An arginine on the target, a leucine-rich repeat domain-containing protein from Triparma laevis, met the starting nanobody (VHH) in three ways: through a salt bridge, a backbone hydrogen bond and side-chain packing. All structures and binding effects described here were computed, not measured in a laboratory.

Target sequence: MAYKIVVVDIPEGVESIGKAAFMNCVSLTTVSFPKTLTSIGARSFYQCSSLDNVDLLHTNLKQLGHQAFHFCWNLKSMTIPDSLQTLEPGVFDECPKLVPSKVGFYDSNAVVAHL

Starting nanobody: QVQLQESGGGLVMTGGSLRLSCAVSGRTYSSYAVAWFRQAPGKEREFVSGMVWDGGITYSADSVKDRFTISRDKTKNTVYLQMNSLKPEDTAVYYCAALLYYDEDWVYDPIFYDYWGQGTQVTVSS

In silico complex, binder last:
């Protein structure tokens, strides 16, 4: 099977991405997230250094774990759905290409950003 | 961003003592841990000793637990490794590393450490 993951299409019906699931997938550029997604575990995309855009707007995401996108060196934009009520520490730490104005919410509840 | 700077390495005779220092600067989390790892030539990087900054919980590898003591100085943001009764097999490059979000399952595994110092050489001769 492939030793080097570049594209991941997470199937509809998946509700959670586990803790550290794609940690250090340094070649991963593209992830497609299902509508059914409610949680992304701690460090799930930690050091996905080639990942450039993340679109979570269409999901039912309620939990985004600490350091989920830490060291995503190439990450330029991320959309986050209004269902997400809190941000854990370090979700976007060491994302030098990600500007705060490019991190979007569709409809705001209080969000605790630990930036 | 966290920066870690080791110091205190050197050459010491078997049975001697050495104290390593790791100065920590930059943004840290309330529950972070600092640990020492070492790497001898041709070997994997291995855990030596670590501590949770708040609360002072410490961990040590069995091979060093009776000889090495980890401690900290909060006013200097510095972690120390006191190494006593040194043996030739303790010869290695010693690295300090920070785990910004402490997790007891992650403390022993170098893959989970967020930031690393550049290392300091310890050489123990007969």
């Amino acid at each position: 099977m492939a030793y080097k993951i570049v594209v991941v299409d997470i199937p509809e019906g998946v509700e959670s991405i586990g803790k550290a699931a794609f940690m250090n997938c340094v070649s991963l550029t593209t992830v497609s997230f299902p509508k059914t997604l409610t949680s992304i575990g701690a460090r799930s995309f930690y050091q996905c250094s080639s990942l450039d855009n993340v679109d979570l707007l269409h999901t039912n995401l309620k939990q985004l774990g600490h350091q989920a996108f830490h060291f995503c060196w190439n990450l330029k934009s991320m959309t986050i759905p209004d269902s997400l009520q809190t941000l854990e520490p370090g979700v976007f730490d060491e994302c030098p290409k990600l500007v705060p104005s490019k991190v979007g919410f569709y409809d705001s509840n209080a969000v605790v950003a630990h930036l | 961003q966290v920066q870690l700077q080791e110091s205190g390495g050197g050459l010491v005779m078997t049975g001697g003592s050495l104290r390593l220092s790791c100065a920590v600067s930059g943004r840290t989390y309330s529950s972070y841990a600092v640990a020492w790892f070492r790497q001898a030539p041709g070997k994997e990087r291995e855990f030596v000793s670590g501590m949770v900054w708040d609360g002072g919980i410490t961990y040590s590898a069995d091979s060093v637990k009776d000889r090495f003591t980890i401690s900290r100085d909060k006013t200097k943001n510095t972690v120390y490794l006191q190494m006593n009764s040194l043996k030739p097999e303790d010869t290695a490059v010693y690295y300090c590393a920070a785990l910004l979000y402490y997790d007891e399952d992650w403390v022993y595994d170098p893959i989970f450490y967020d930031y690393w110092g550049q290392g300091t050489q310890v050489t123990v001769s007969s």

Numbering runs sequentially along each chain. That arginine, Arg43, paired with Asp114 in the binder's CDR3 loop, which also hydrogen-bonded to target Tyr46 and Gln67. Two further salt bridges joined CDR3 Asp103 to target Lys19 and CDR1 Arg27 to target Asp93.

## Variant 1: positions 29, 99 and 112

With aspartate in place of Tyr29, tyrosine in place of Leu99 and glutamine in place of Phe112, predicted affinity fell far below that of the starting design, the first incumbent. In CDR1, Tyr29 had rested on target Pro89 and Gly90 and hydrogen-bonded to Asp93. In CDR3, Phe112 had covered target Met23, while Leu99 grazed Arg43. The variant could not be placed reliably, and no single edit could be blamed.

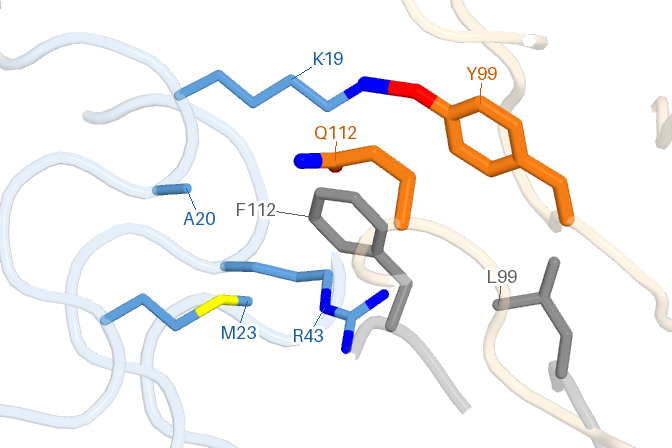
Glutamine in place of Phe112 and tyrosine in place of Leu99 near target Met23 and Arg43, with old side chains gray, new ones orange and target residues blue. These views use one predicted model apiece and draw its polar contacts as dashes; some don't hold up in repeat predictions, and the text doesn't count them.

## Variant 2: positions 29 and 112

Phenylalanine in place of Tyr29 and leucine in place of Phe112 made predicted binding much weaker. No dependable complex emerged. One edit removed a hydroxyl suited to bonding target Asp93, the other a ring lying against Met23, and either might have mattered.

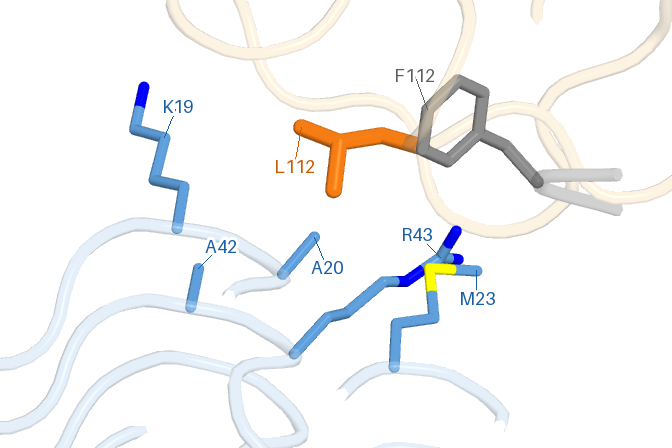
Leucine in place of Phe112 near target Met23 and Arg43.

## Variant 3: positions 99, 101 and 111

The form with phenylalanine in place of both Leu99 and Tyr101, and methionine in place of Ile111, was predicted to outperform the incumbent. Tyr101 had leaned on target His66 alone, whereas Phe101 also reached Gln67 and Pro89, perhaps settling better without a hydroxyl. The other two edited CDR3 residues stayed at the interface's fringe.

Elsewhere, binder Phe112 gained packing against target Arg43 and binder Tyr115 a hydrogen bond to His70, while binder Trp106 left Lys19 and Arg43. All three edits were carried forward, with credit unresolved.

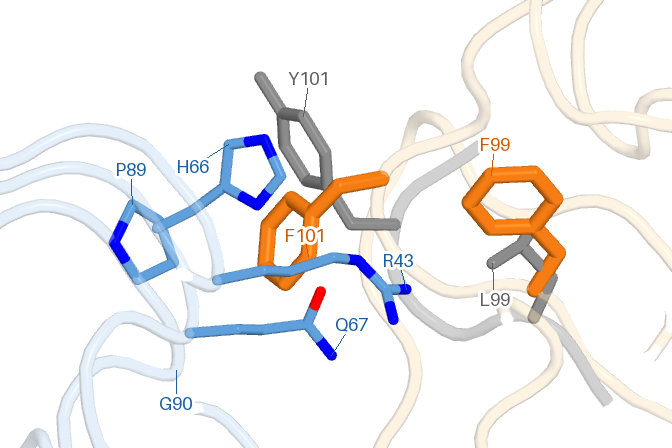
Phenylalanine in place of Tyr101 and Leu99 near target Arg43, His66, Gln67 and Pro89.

## Variant 4: position 112

Leucine in place of Phe112 was assessed alone, and the verdict was a predicted loss. Leucine kept the contact with target Met23 and the backbone hydrogen bond to Arg43, but no longer lay against that arginine. New packing by binder Phe99 on Arg43 and binder Trp106 on Lys19 apparently did not make up for the ring.

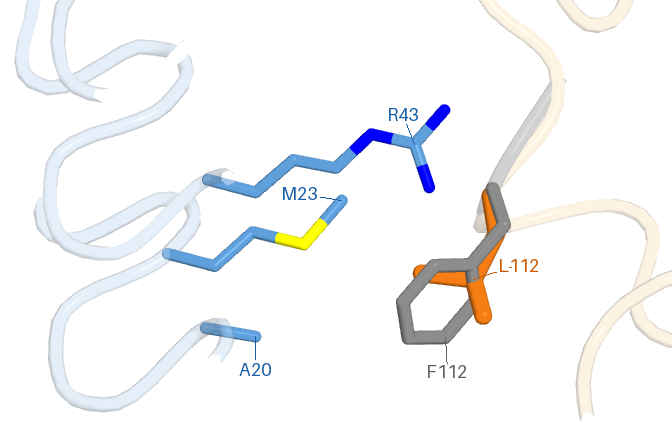
Leucine in place of Phe112 beside target Ala20, Met23 and Arg43.

## Variant 5: position 112

With tryptophan in place of Phe112, binding was expected to strengthen. The indole preserved the contacts with target Met23 and Arg43 and extended to Lys19 and Ala20. Its broader face probably suited this patch because lysine and arginine offer long hydrocarbon stems beneath their charges. This variant became the incumbent.

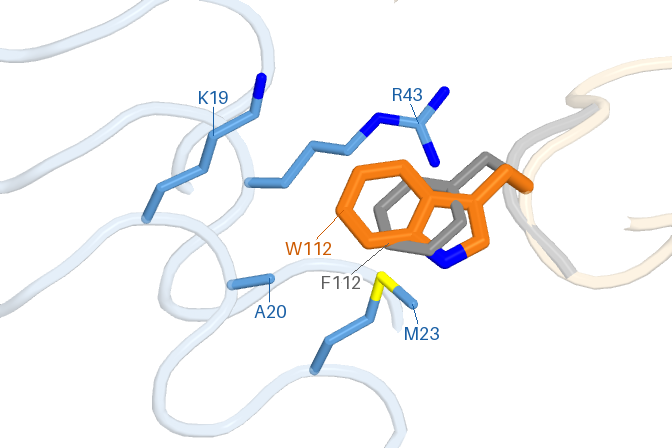
Tryptophan in place of Phe112 beside target Lys19, Ala20, Met23 and Arg43.

## Variant 6: position 33

For valine in place of Ala33, computed affinity dropped sharply against the incumbent. Neither residue at this CDR1 position touched the target consistently. Binder Trp112 lost target Lys19, while binder Trp106 regained Lys19 and Arg43, so the branched side chain may have acted indirectly by shifting CDR3.

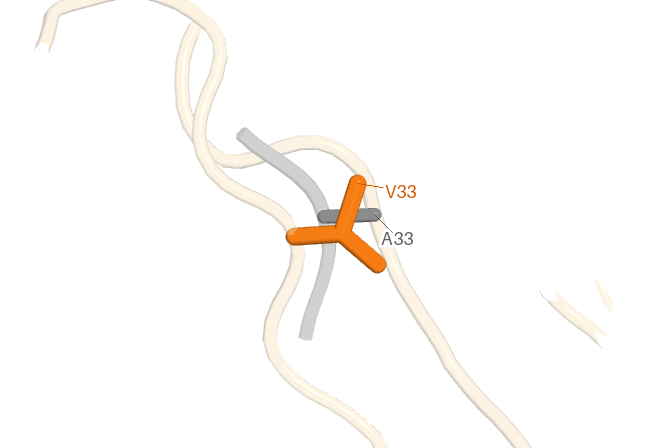
Valine in place of Ala33, with no target residue close enough to draw.

## Variant 7: position 115

Glycine in place of Tyr115 made modelled binding far weaker. This CDR3 tyrosine had nestled against target His70, Phe71 and Glu94, hydrogen-bonding to the histidine and glutamate. Glycine removed the whole side chain and probably loosened the loop, and the bound arrangement became uncertain.

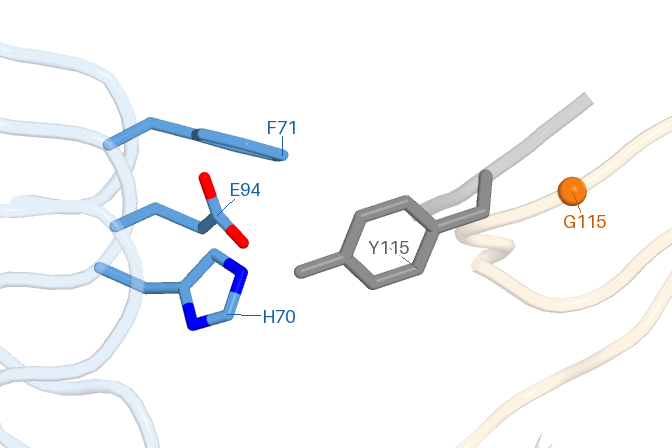
Glycine in place of Tyr115 near target His70, Phe71 and Glu94.

## Variant 8: positions 29, 100 and 112

The form with phenylalanine in place of Tyr29, isoleucine in place of Leu100 and asparagine in place of Trp112 was predicted to fare far worse than the incumbent. Leu100 had only brushed target Gln67. Losing the broad indole or Tyr29's bond to target Asp93 seemed likelier causes, though there was no trustworthy complex to inspect.

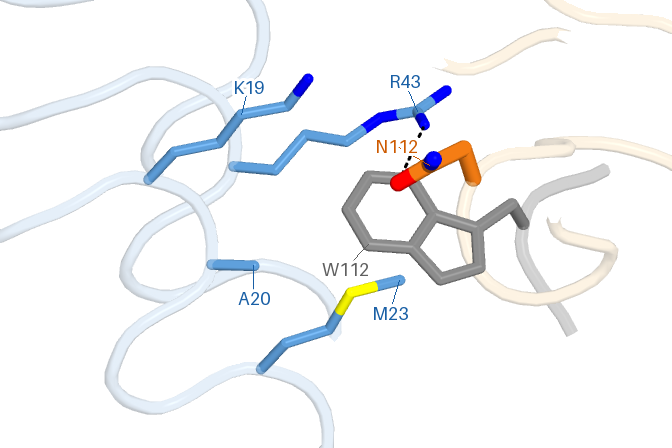
Asparagine in place of Trp112 near target Lys19, Ala20, Met23 and Arg43.

## Variant 9: positions 57 and 113

For arginine in place of Ile57 with tryptophan in place of Tyr113, the verdict was a predicted gain. Position 57, in CDR2, had no lasting target contact before or after. In CDR3, Tyr113 had skimmed target Tyr46, and Trp113 found no steady partner. The contacts did not explain the result, but both edits were kept.

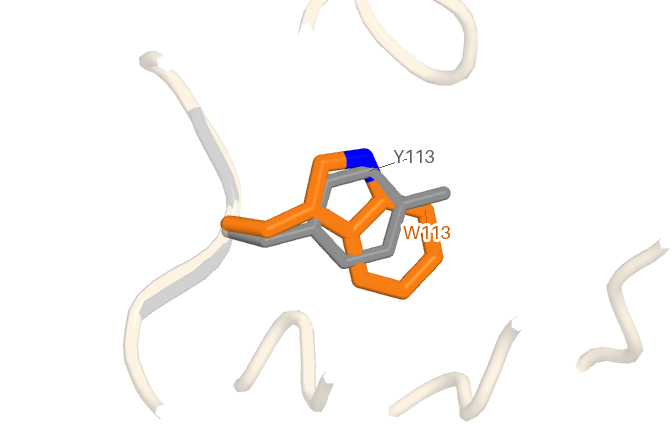
Tryptophan in place of Tyr113, with no target residue near enough to show.

## Variant 10: position 29

With threonine in place of Tyr29, the hold on the target was expected to weaken. Packing against target Pro89 and the hydrogen bond to Asp93 both disappeared. Threonine also carries a hydroxyl, but was probably too short to span the gap.

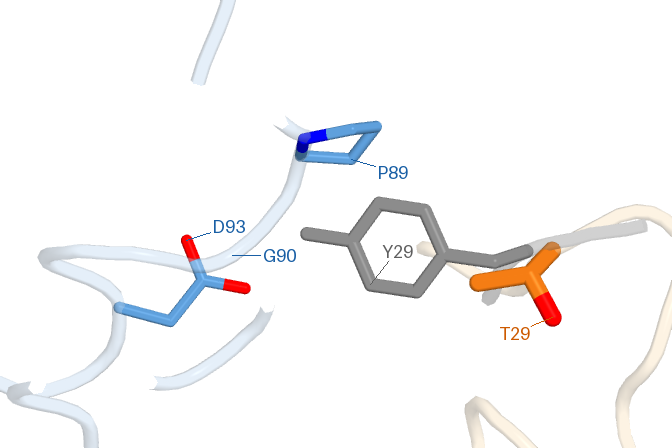
Threonine in place of Tyr29 near target Pro89, Gly90 and Asp93.

## Variant 11: positions 101 and 115

With leucine in place of Phe101 and histidine in place of Tyr115, predicted affinity fell steeply. The new contacts could not be established. Leucine lacked the flat ring that had met target His66, Gln67 and Pro89, and histidine may have been too short to bridge target His70 and Glu94.

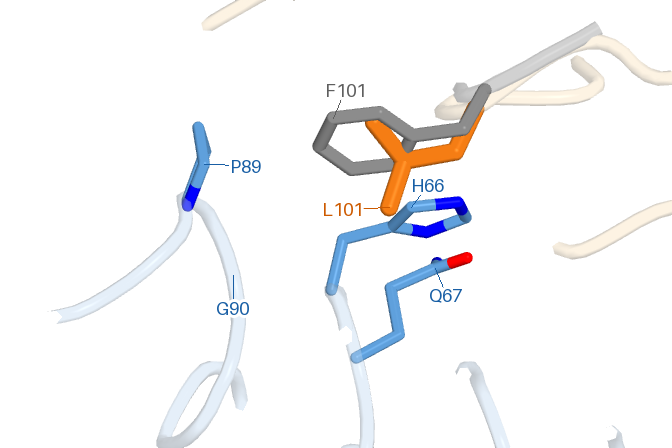
Leucine in place of Phe101, overlaid on the earlier design's pose near target His66, Gln67 and Pro89.

## Variant 12: positions 101 and 112

Tyrosine in place of Phe101 and phenylalanine in place of Trp112, both reversions, made computed binding much weaker. Tyr101 kept the same partners, but Phe112 packed only against target Met23, retaining its backbone bond to Arg43. Binder Phe99 gained contact with Arg43, while two of the incumbent's contacts vanished: binder Met111 against Met23 and binder Gln1's backbone bond to Glu94. Reduced coverage at 112 was a plausible cause, though not an isolated one.

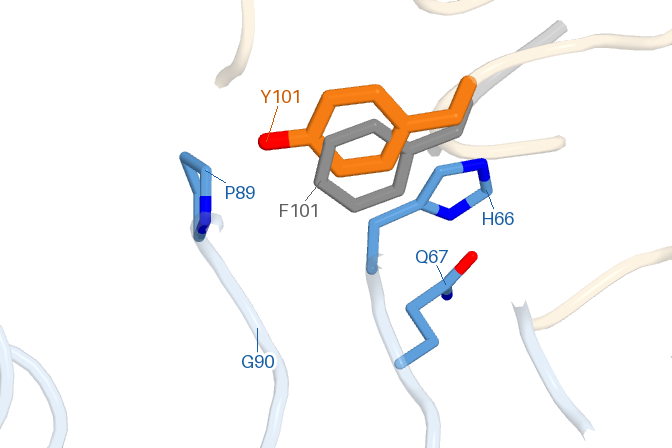
Tyrosine in place of Phe101 beside target His66, Gln67 and Pro89.

## Variant 13: position 101

The form with serine in place of Phe101 was predicted to perform far worse than the incumbent. It found no convincing placement. A small polar side chain presumably could not cover the surface formed by target His66, Gln67 and Pro89.

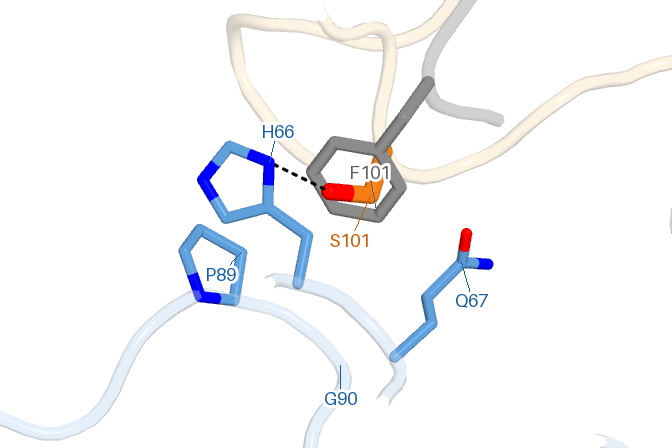
Serine in place of Phe101 near target His66, Gln67 and Pro89.

## Variant 14: positions 29, 103 and 115

Aspartate in place of Tyr29, glutamine in place of Asp103 and threonine in place of Tyr115 were assessed together, and the verdict was a large predicted loss. The geometry was unresolved, but two interface rings were gone, along with the charge that had paired with target Lys19. Binder Asp29 may also have repelled target Asp93.

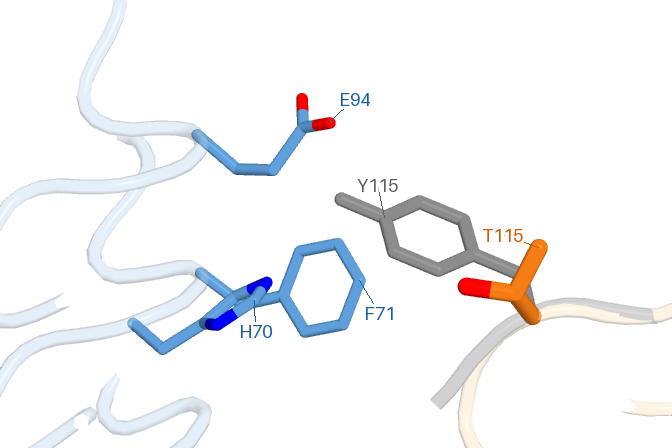
Threonine in place of Tyr115, overlaid on the earlier design's pose near target His70, Phe71 and Glu94.

## Variant 15: positions 29 and 103

With lysine in place of Tyr29 and proline in place of Asp103, binding was expected to weaken greatly. Lysine could in principle pair with target Asp93, but no reliable complex supported that. The ring against target Pro89 was lost, and proline removed the charge facing Lys19 while possibly distorting CDR3.

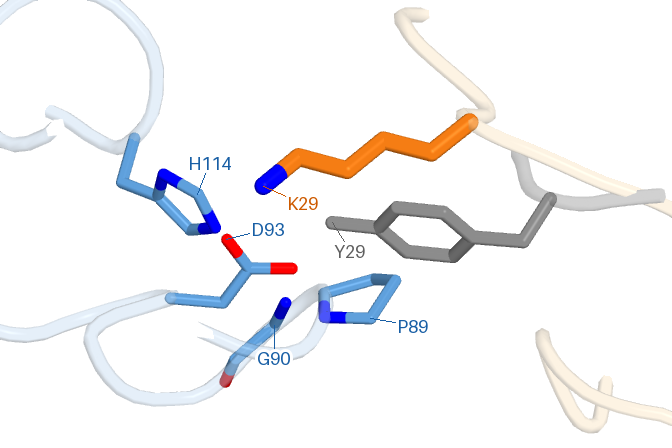
Lysine in place of Tyr29, overlaid on the earlier design's pose near target Pro89, Gly90 and Asp93.

## Variant 16: positions 33, 101 and 112

For threonine in place of Ala33, tyrosine in place of Phe101 and phenylalanine in place of Trp112, modelled affinity fell far below the incumbent's. Thr33 made no stable target contact, and Tyr101 retained the existing ones. Phe112 held target Met23 and Arg43 but ceded Lys19 and Ala20 to binder Trp106. Binder Phe99 gained Arg43, and binder Met111 lost Met23. Both the smaller ring and branching at 33 may have contributed.

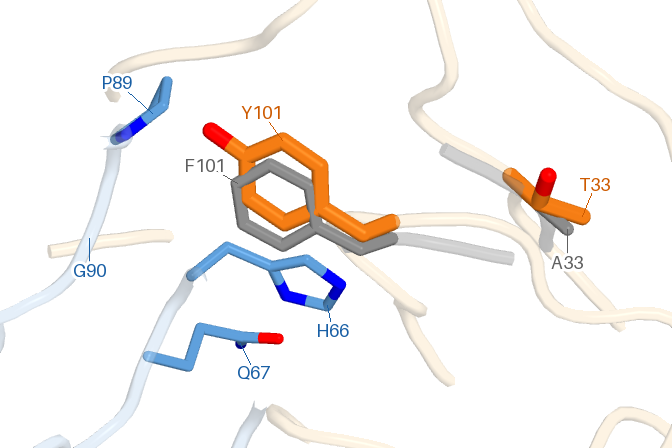
Tyrosine in place of Phe101 and threonine in place of Ala33, shown with target His66, Gln67 and Pro89.

## The final design and the target's preferences

Variant 9 was the best overall, with predicted binding far better than the start's. It carried Arg57, Phe99, Phe101, Met111, Trp112 and Trp113.

Final nanobody: QVQLQESGGGLVMTGGSLRLSCAVSGRTYSSYAVAWFRQAPGKEREFVSGMVWDGGRTYSADSVKDRFTISRDKTKNTVYLQMNSLKPEDTAVYYCAAFLFYDEDWVYDPMWWDYWGQGTQVTVSS

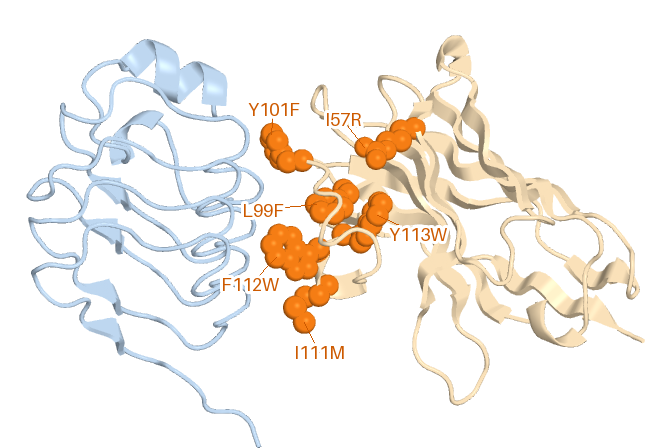
The whole final complex, with the target pale blue, the binder pale orange and side chains that differ from the start as orange spheres.

The predictions favored aromatic side chains at four binder positions. At 112, tryptophan beat phenylalanine, which beat leucine, apparently by covering more of target Lys19, Ala20, Met23 and Arg43. Phenylalanine at 101 suited target His66, Gln67 and Pro89, although its advantage over tyrosine was never isolated. Tyrosines combined packing with hydrogen bonding at 29, facing target Pro89 and Asp93, and at 115, facing target His70, Phe71 and Glu94.

Around these rings, the favored design kept salt bridges from binder Arg27, Asp103 and Asp114 to target Asp93, Lys19 and Arg43, respectively, though none was tested alone. The predictions argued against shrinking any of the four aromatics, and against branched replacements for binder Ala33, even though that residue made no steady contact with the target.